The starting design is a 64-residue minibinder built from three helices. Its target is a YcxB-like C-terminal domain-containing protein from the Telluria group.

Target sequence: MPAATIPVVHPPAARYSLHFWVRYSFVEYIRFMWEHGGYLIRRRHIRWPMGMYLRLKSTLSAAAHFVLLQRGKRMYEFQIDQHGIVRTSDTGVSLIGWDDVQRIRTYSSGFMMILKRGTLPIPFRCLNKDEVSAMQGIVEARAAGELQFRAS

Starting design: DEREELLEELQDIYYDFENDLYENDDISIEEAMEKFKESLDKYVEENGEEARKLAFFYYFALNF

Predicted structure:
Amino acid sequence: MPAATIPVVHPPAARYSLHFWVRYSFVEYIRFMWEHGGYLIRRRHIRWPMGMYLRLKSTLSAAAHFVLLQRGKRMYEFQIDQHGIVRTSDTGVSLIGWDDVQRIRTYSSGFMMILKRGTLPIPFRCLNKDEVSAMQGIVEARAAGELQFRAS
Amino acid sequence: DEREELLEELQDIYYDFENDLYENDDISIEEAMEKFKESLDKYVEENGEEARKLAFFYYFALNF
């Protein structure tokens, strides 16, 4: 955010003070990963029918991951602010700095945070309207910073 | 406790694969899948039968 205008991200609506809970369903998670596989296909320019085959295979791998990690129906507590993301569950606490977030994509069911190691789907159903707006502000602020970086 | 360590190591292997697949433009999809399989093979070889059971669904997905 090297704009000549000052401290780049200091809007009241993007104070990055979000607190919500997520319990993932298998079907919802697969829907996220199916859309993410579509992104894979477009990003790598994979043609039909190889694109569909790889989408199915990547989604199946994600399904395996979900099953292995979701021992019982875990409740994840998220706290997101200007310092980063804190995800808490019965298995521990994950601290994720904003430098570890590579991208945030908006899919039909919610936001997908793409990390250096892993992904964090955040469903719209877990957020109120103010929280969705805050997340959209974060996405927009990061896009503005990315545009400045690339214009250099 | 030992199972938790095995699951954490397996999770790291999957995350490396996921990053290679979706975000690493320097590696082909085929190379990413091969690297994932090699990491799984090494994981199973180093950790024995319990690791093999945990990795089963990833092998199934790779061979599907």
């Amino acid at each position: 955010m090297p704009a000549a205008t000052i401290p780049v991200v200091h809007p009241p609506a993007a104070r990055y003070s979000l607190h919500f809970w997520v319990r993932y369903s298998f079907v919802e998670y697969i829907r996220f990963m199916w859309e993410h596989g579509g992104y894979l296909i477009r990003r790598r320019h994979i043609r039909w029918p190889m694109g569909m085959y790889l989408r199915l295979k990547s989604t199946l791998s994600a399904a395996a991951h979900f099953v292995l990690l979701q021992r019982g129906k875990r409740m994840y507590e998220f706290q997101i602010d200007q310092h980063g993301i804190v995800r808490t569950s019965d298995t521990g606490v994950s601290l994720i700095g904003w430098d570890d977030v590579q991208r945030i994509r908006t899919y039909s069911s919610g936001f997908m945070m793409i990390l250096k190691r892993g992904t964090l789907p955040i469903p719209f159903r877990c957020l109120n309207k103010d929280e969705v707006s805050a997340m959209q502000g974060i996405v927009e602020a990061r896009a503005a910073g990315e545009l400045q970086f690339r214009a250099s | 406790d030992e199972r938790e360590e095995l699951l954490e190591e397996l999770q790291d292997i999957y995350y490396d694969f996921e990053n290679d697949l979706y975000e690493n433009d320097d590696i082909s999809i085929e190379e990413a899948m091969e690297k994932f399989k090699e990491s799984l093979d090494k994981y199973v070889e180093e950790n024995g039968e319990e690791a093999r059971k945990l990795a089963f669904f990833y092998y199934f997905a790779l061979n599907f």

Every structure and binding outcome here is a prediction drawn from models of the complex, and none has been measured.

The binder's first helix runs along the target, with Y14 and Y15 against the target's H65, Y22 against its H36 and L40, and acidic side chains paired with its R103 and R117. The loop that follows meets the target's R43 and R44. The second helix rests on the target's L54 and K57, and the third covers its helical stretch from L60 to L68. Each step changes the parent sequence, meaning the best design so far.

## Step 1: F64L

The F64L variant is predicted to bind the target better than the parent sequence. The binder's last residue lies against the target's L60 as either phenylalanine or leucine, so the contacts don't explain the gain. The smaller, more flexible side chain may simply fit more comfortably. F64L is carried forward.

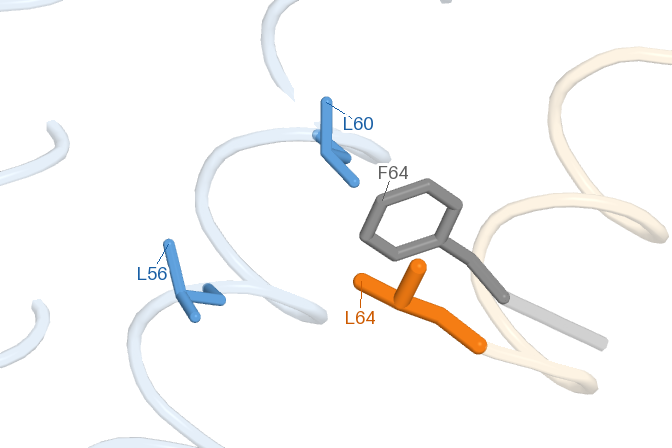
F64L beside the target's L56 and L60, with the old side chain in gray, the new one in orange and target residues in blue. Each close-up shows one of several predicted models, with close polar atoms joined by dashes; the description keeps to bonds found in a majority of the models.

## Step 2: Y14W

Y14W is predicted to make a far weaker binder. The tyrosine, in the first helix, nestles against the target's S61, A62 and H65. With tryptophan the model finds no reliable placement, so there are no new contacts to interpret. The larger double ring may not fit this spot.

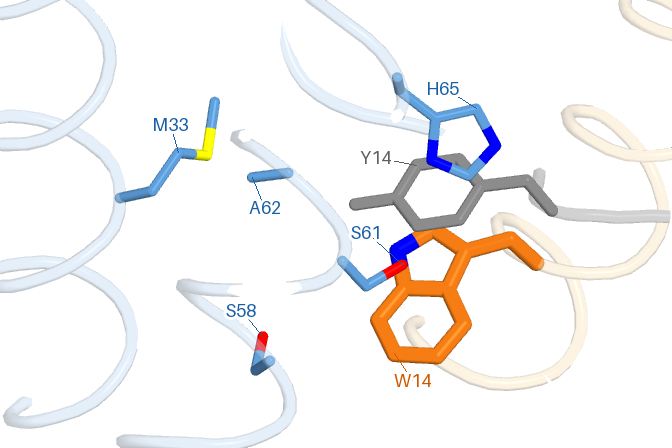
Y14W with the target's M33, S58, S61, A62 and H65.

## Step 3: D25I

When you put D25I into the binder, predicted affinity falls sharply. This loop aspartate forms a salt bridge with the target's R43, which the uncharged isoleucine only grazes. Contacts shift elsewhere too, with the binder's Y22 and E23 reaching the target's Y39, but losing the charge pair is the likeliest cause.

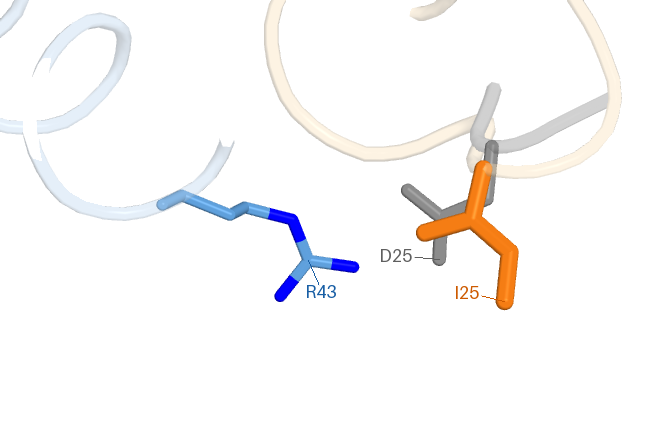
D25I next to the target's R43.

## Step 4: D25L

With D25L in place, the model has the target engaged far worse than by the parent sequence. Leucine does lie against the target's R43 and R44, and the binder's E23 picks up a salt bridge to R43, yet neither makes up for the aspartate. Taken with isoleucine, this suggests the position needs negative charge more than nonpolar contact.

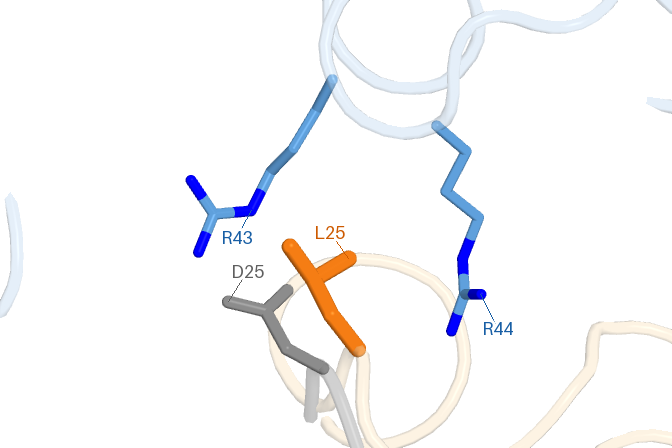
D25L with the target's R43 and R44.

## Step 5: E18K

Next is E18K, which gives a looser binder in the prediction. In the parent sequence, this first-helix glutamate just brushes the target's M33, G118 and T119. Lysine instead hydrogen bonds to the target's S58 and S61, while the binder's Y14 loses the target's A62 and its Y58 loses S61 and A64. The new bonds may come at the cost of aromatic packing, and a positive charge may be unwelcome on this arginine-rich surface.

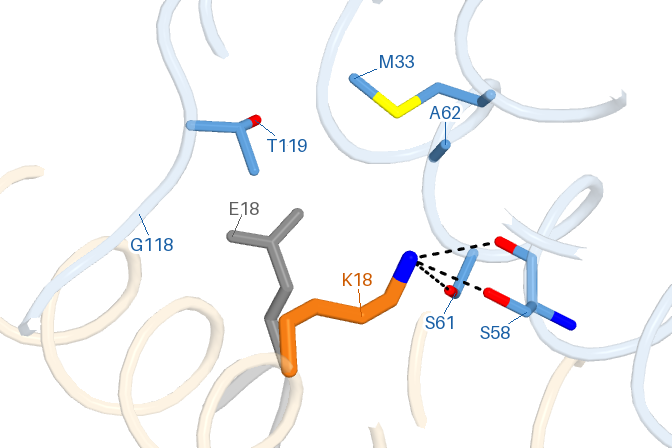
E18K among the target's M33, S58, S61, A62, G118 and T119.

## Step 6: L54F

The L54F variant is computed to be a worse binder than the parent sequence. The binder's L54, in the third helix, hardly reaches the target's L68, whereas phenylalanine sits against it. That added hydrophobic contact looks favorable, so the contacts leave the loss unexplained.

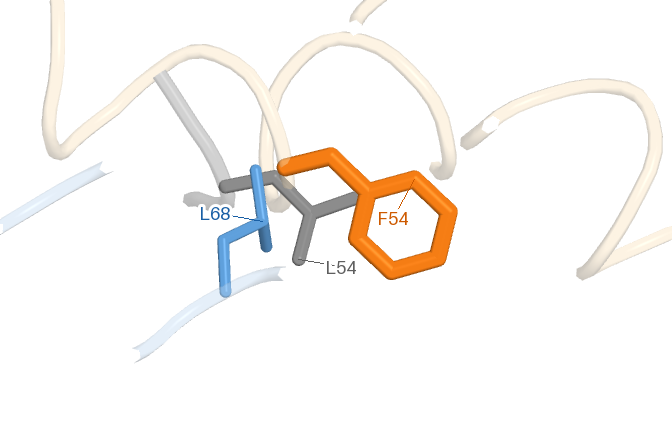
L54F beside the target's L68.

## Step 7: Y14Q

Y14Q is expected to bind far more weakly than the parent sequence. As with tryptophan, the model cannot settle on a pose. Glutamine is flexible and polar, with no ring to lay against the target's S61, A62 and H65. Since larger and smaller replacements both fare badly, the site seems to favor tyrosine's particular size and shape.

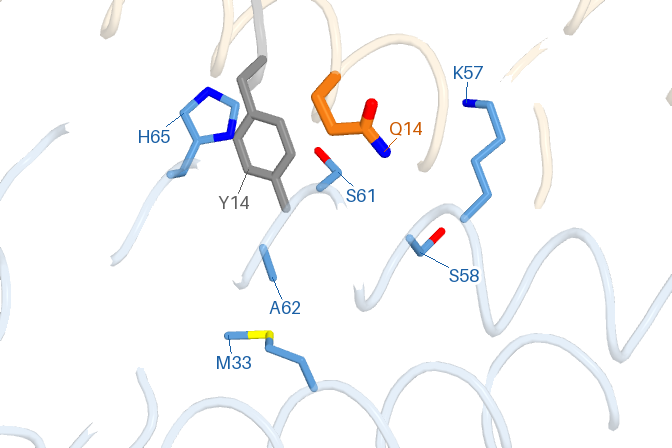
Y14Q with the target's M33, K57, S58, S61, A62 and H65.

## Step 8: I29P

Put I29P into the binder and predicted affinity rises. At the start of the second helix, isoleucine touches the target's R44, I46 and L54, and proline keeps R44 and L54 while giving up I46. Elsewhere, the binder's E18 gains a hydrogen bond to the target's T119, and its E23 a salt bridge to R43. Proline often suits the first turn of a helix, and here it may steady the preceding loop. I29P joins F64L in the parent sequence.

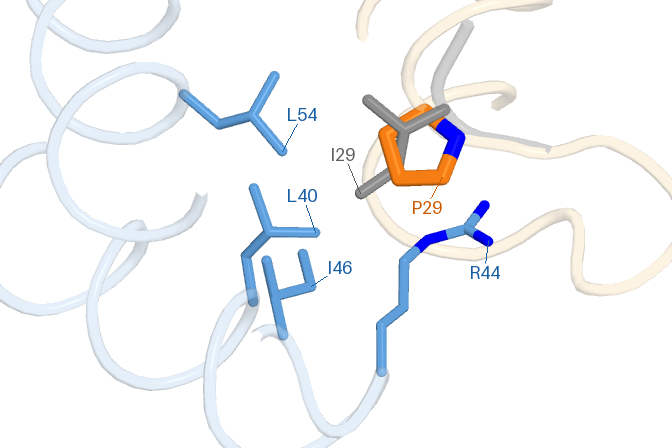
I29P with the target's L40, R44, I46 and L54.

## Step 9: L7F

With L7F, modeled binding is worse than for the parent sequence. Early in the first helix, leucine only skims the target's L68 and L69, while phenylalanine settles against L68. The binder's Y15 gains a hydrogen bond to the target's H65, but its E23 loses the salt bridge to R43. The cause is unclear, though once again a phenylalanine reaching L68 brings no benefit.

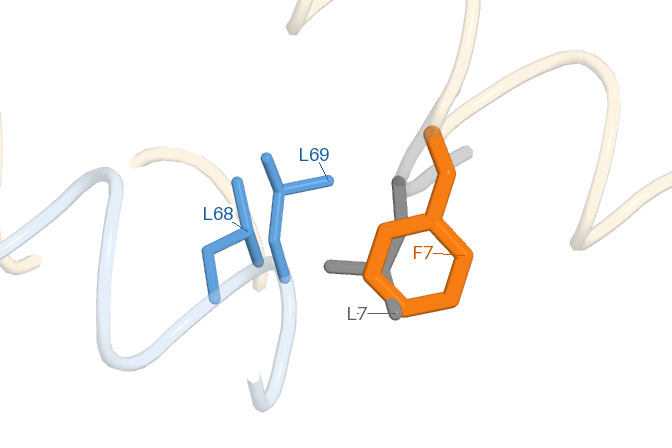
L7F near the target's L68 and L69.

## Step 10: Y22Q

The change here is Y22Q, and the result is a far looser binder in the model. Near the end of the first helix, the tyrosine lies against the target's H36, G37 and L40 and hydrogen bonds to its S58. Glutamine keeps L40 and forms hydrogen bonds to H36 and, through the backbone, to R43, but loses G37 and S58. The binder's L21 and E23 also slip off the target's L40 and I114, respectively. Polar bonds apparently cannot replace the broad ring.

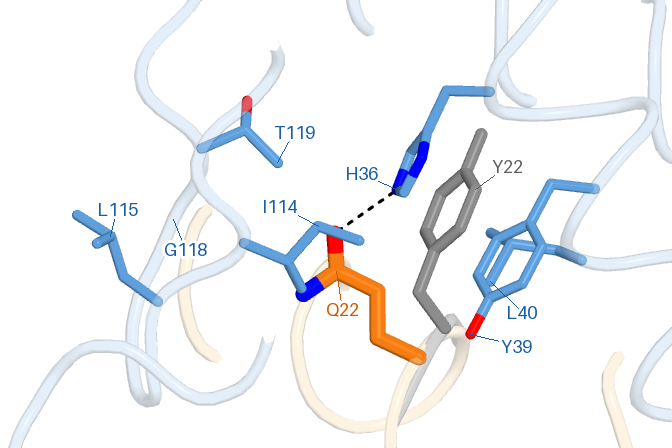
Y22Q with the target's H36, Y39, L40, I114, L115, G118 and T119.

## Step 11: E23P

The E23P variant is predicted to be a far worse binder. The glutamate forms salt bridges with the target's R43 and R103 and rests against its I114. With proline, the binder takes a different pose, and this residue meets the target's Y29, M33 and P121 instead. Proline removes the charge and probably distorts the end of the first helix, and this step cannot separate those effects.

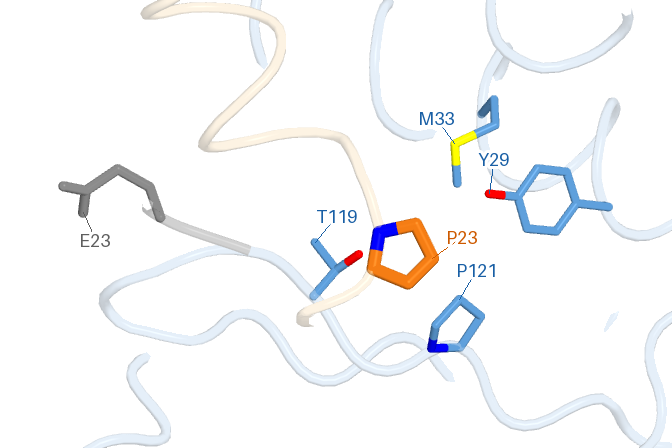
E23P, with the old binder laid onto the new pose, near the target's Y29, M33, T119 and P121.

## Step 12: A61Q

A61Q makes a far weaker binder in the calculation. This third-helix alanine sits against the target's L60, and with glutamine no dependable pose emerges. A plausible reading is that the helices approach too closely here for a long polar side chain.

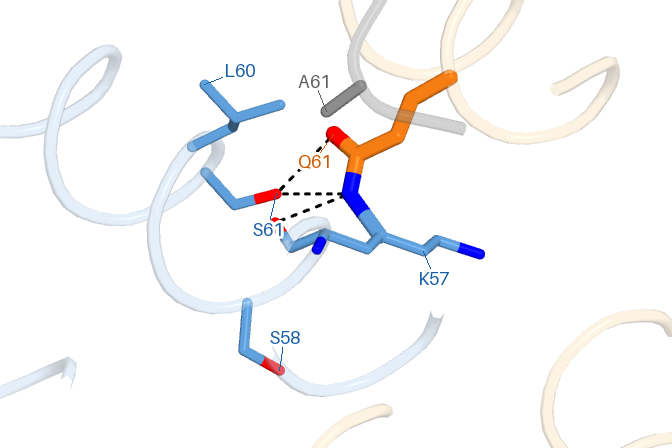
A61Q with the target's K57, S58, L60 and S61.

## Step 13: Y22F

When Y22F goes in, predicted affinity holds about level. Phenylalanine loses the hydrogen bond to the target's S58 but still touches it, keeps H36, G37 and L40, and adds a backbone hydrogen bond to R43. Set beside Y22Q, this suggests the ring matters and the hydroxyl is dispensable. The parent sequence keeps its tyrosine.

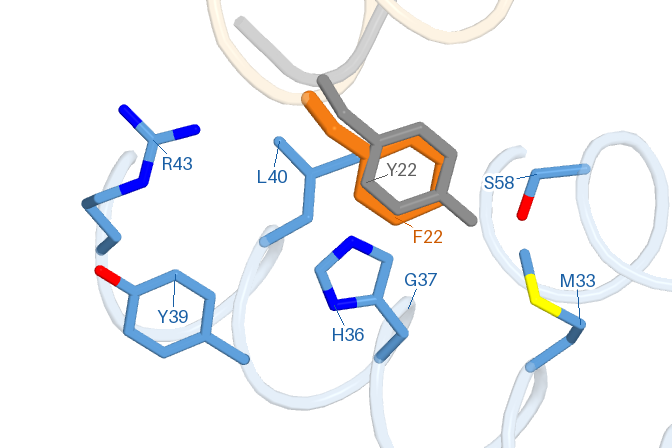
Y22F among the target's M33, H36, G37, Y39, L40, R43 and S58.

## Step 14: D16N

With D16N in place, the target is expected to be engaged about as well as before. In the current parent sequence, this first-helix aspartate makes only glancing contact with the target's R117, and asparagine hydrogen bonds to it. A neutral polar group seems sufficient here, perhaps because the binder's D12 is also near that arginine. The change is not kept.

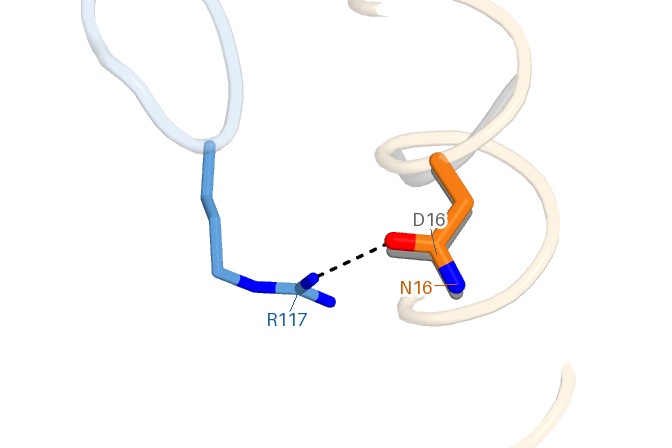
D16N beside the target's R117.

## Step 15: M33F

M33F gives a tighter predicted binder than the parent sequence. The binder's M33, in the second helix, lies against the target's L54 and K57, and phenylalanine keeps both while extending to S58. Elsewhere, the binder's E18 closes on the target's T119, its Y58 hydrogen bonds to H65 and its L64 reaches L56, although E23 loses the R43 salt bridge. The rigid ring probably fills this patch more fully. M33F is carried forward.

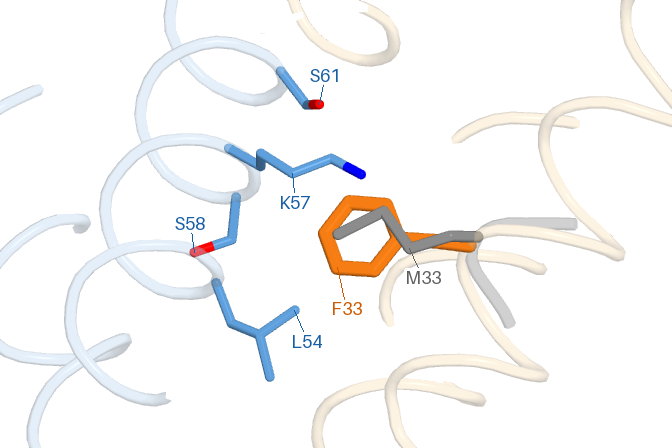
M33F with the target's L54, K57, S58 and S61.

## Step 16: F57P

The F57P variant is modeled as about as good a binder as the parent sequence. In the third helix, phenylalanine touches the target's A64, and proline touches both A64 and L68. Meanwhile, the binder's D12 loses its backbone hydrogen bond to the target's R117, and D16 loses its salt bridge there. The gains and losses may cancel, though such tolerance is surprising for proline inside a helix. F57 stays.

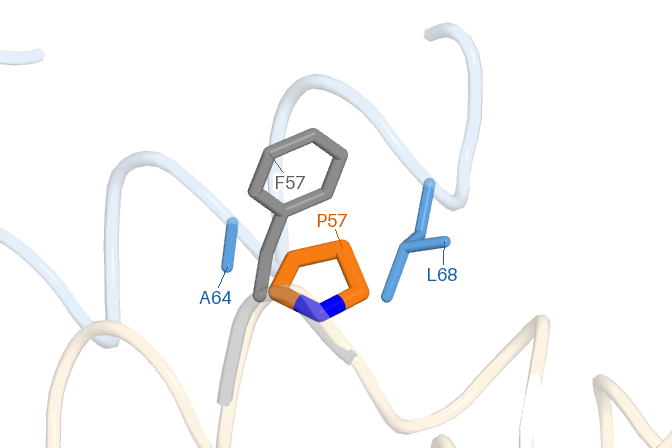
F57P with the target's A64 and L68.

## The final design

The best design combines F64L, I29P and M33F. It is predicted to bind far better than the starting design, and its interface is modeled with confidence.

Final sequence: DEREELLEELQDIYYDFENDLYENDDISPEEAFEKFKESLDKYVEENGEEARKLAFFYYFALNL

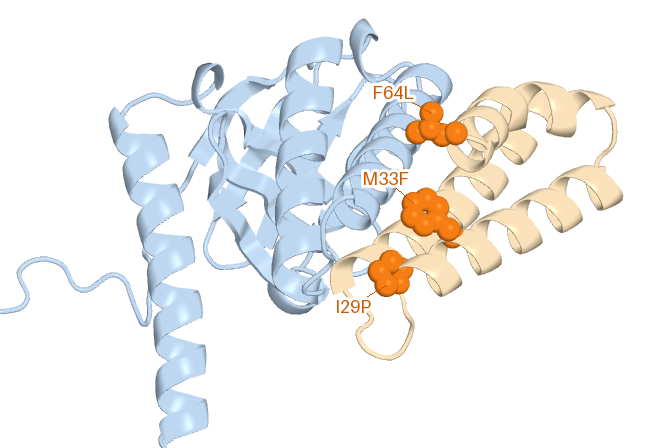
The whole final complex, with the target in pale blue, the binder in pale orange and the side chains that differ from the start as orange spheres.

## What this target wants

The predictions favor aromatic rings against the target's helices: tyrosine at binder position 14 against S61, A62 and H65, tyrosine or phenylalanine at 22 against H36 and L40, and phenylalanine at 33 against L54, K57 and S58. They also favor acidic partners for the target's arginines, with the binder's D25 facing R43 and its E23 facing R103, while position 16 accepts a neutral amide. Proline suits the start of the second helix at 29, and alanine at 61 and leucine at 64 suit the surface around the target's L60.

In the binder, the models argue against tryptophan or glutamine at 14, glutamine at 22 or 61, lysine at 18, proline at 23 and branched hydrophobic residues at 25. They also discourage phenylalanine at 7 or 54, where extra contact with the target's L68 comes with weaker predicted binding.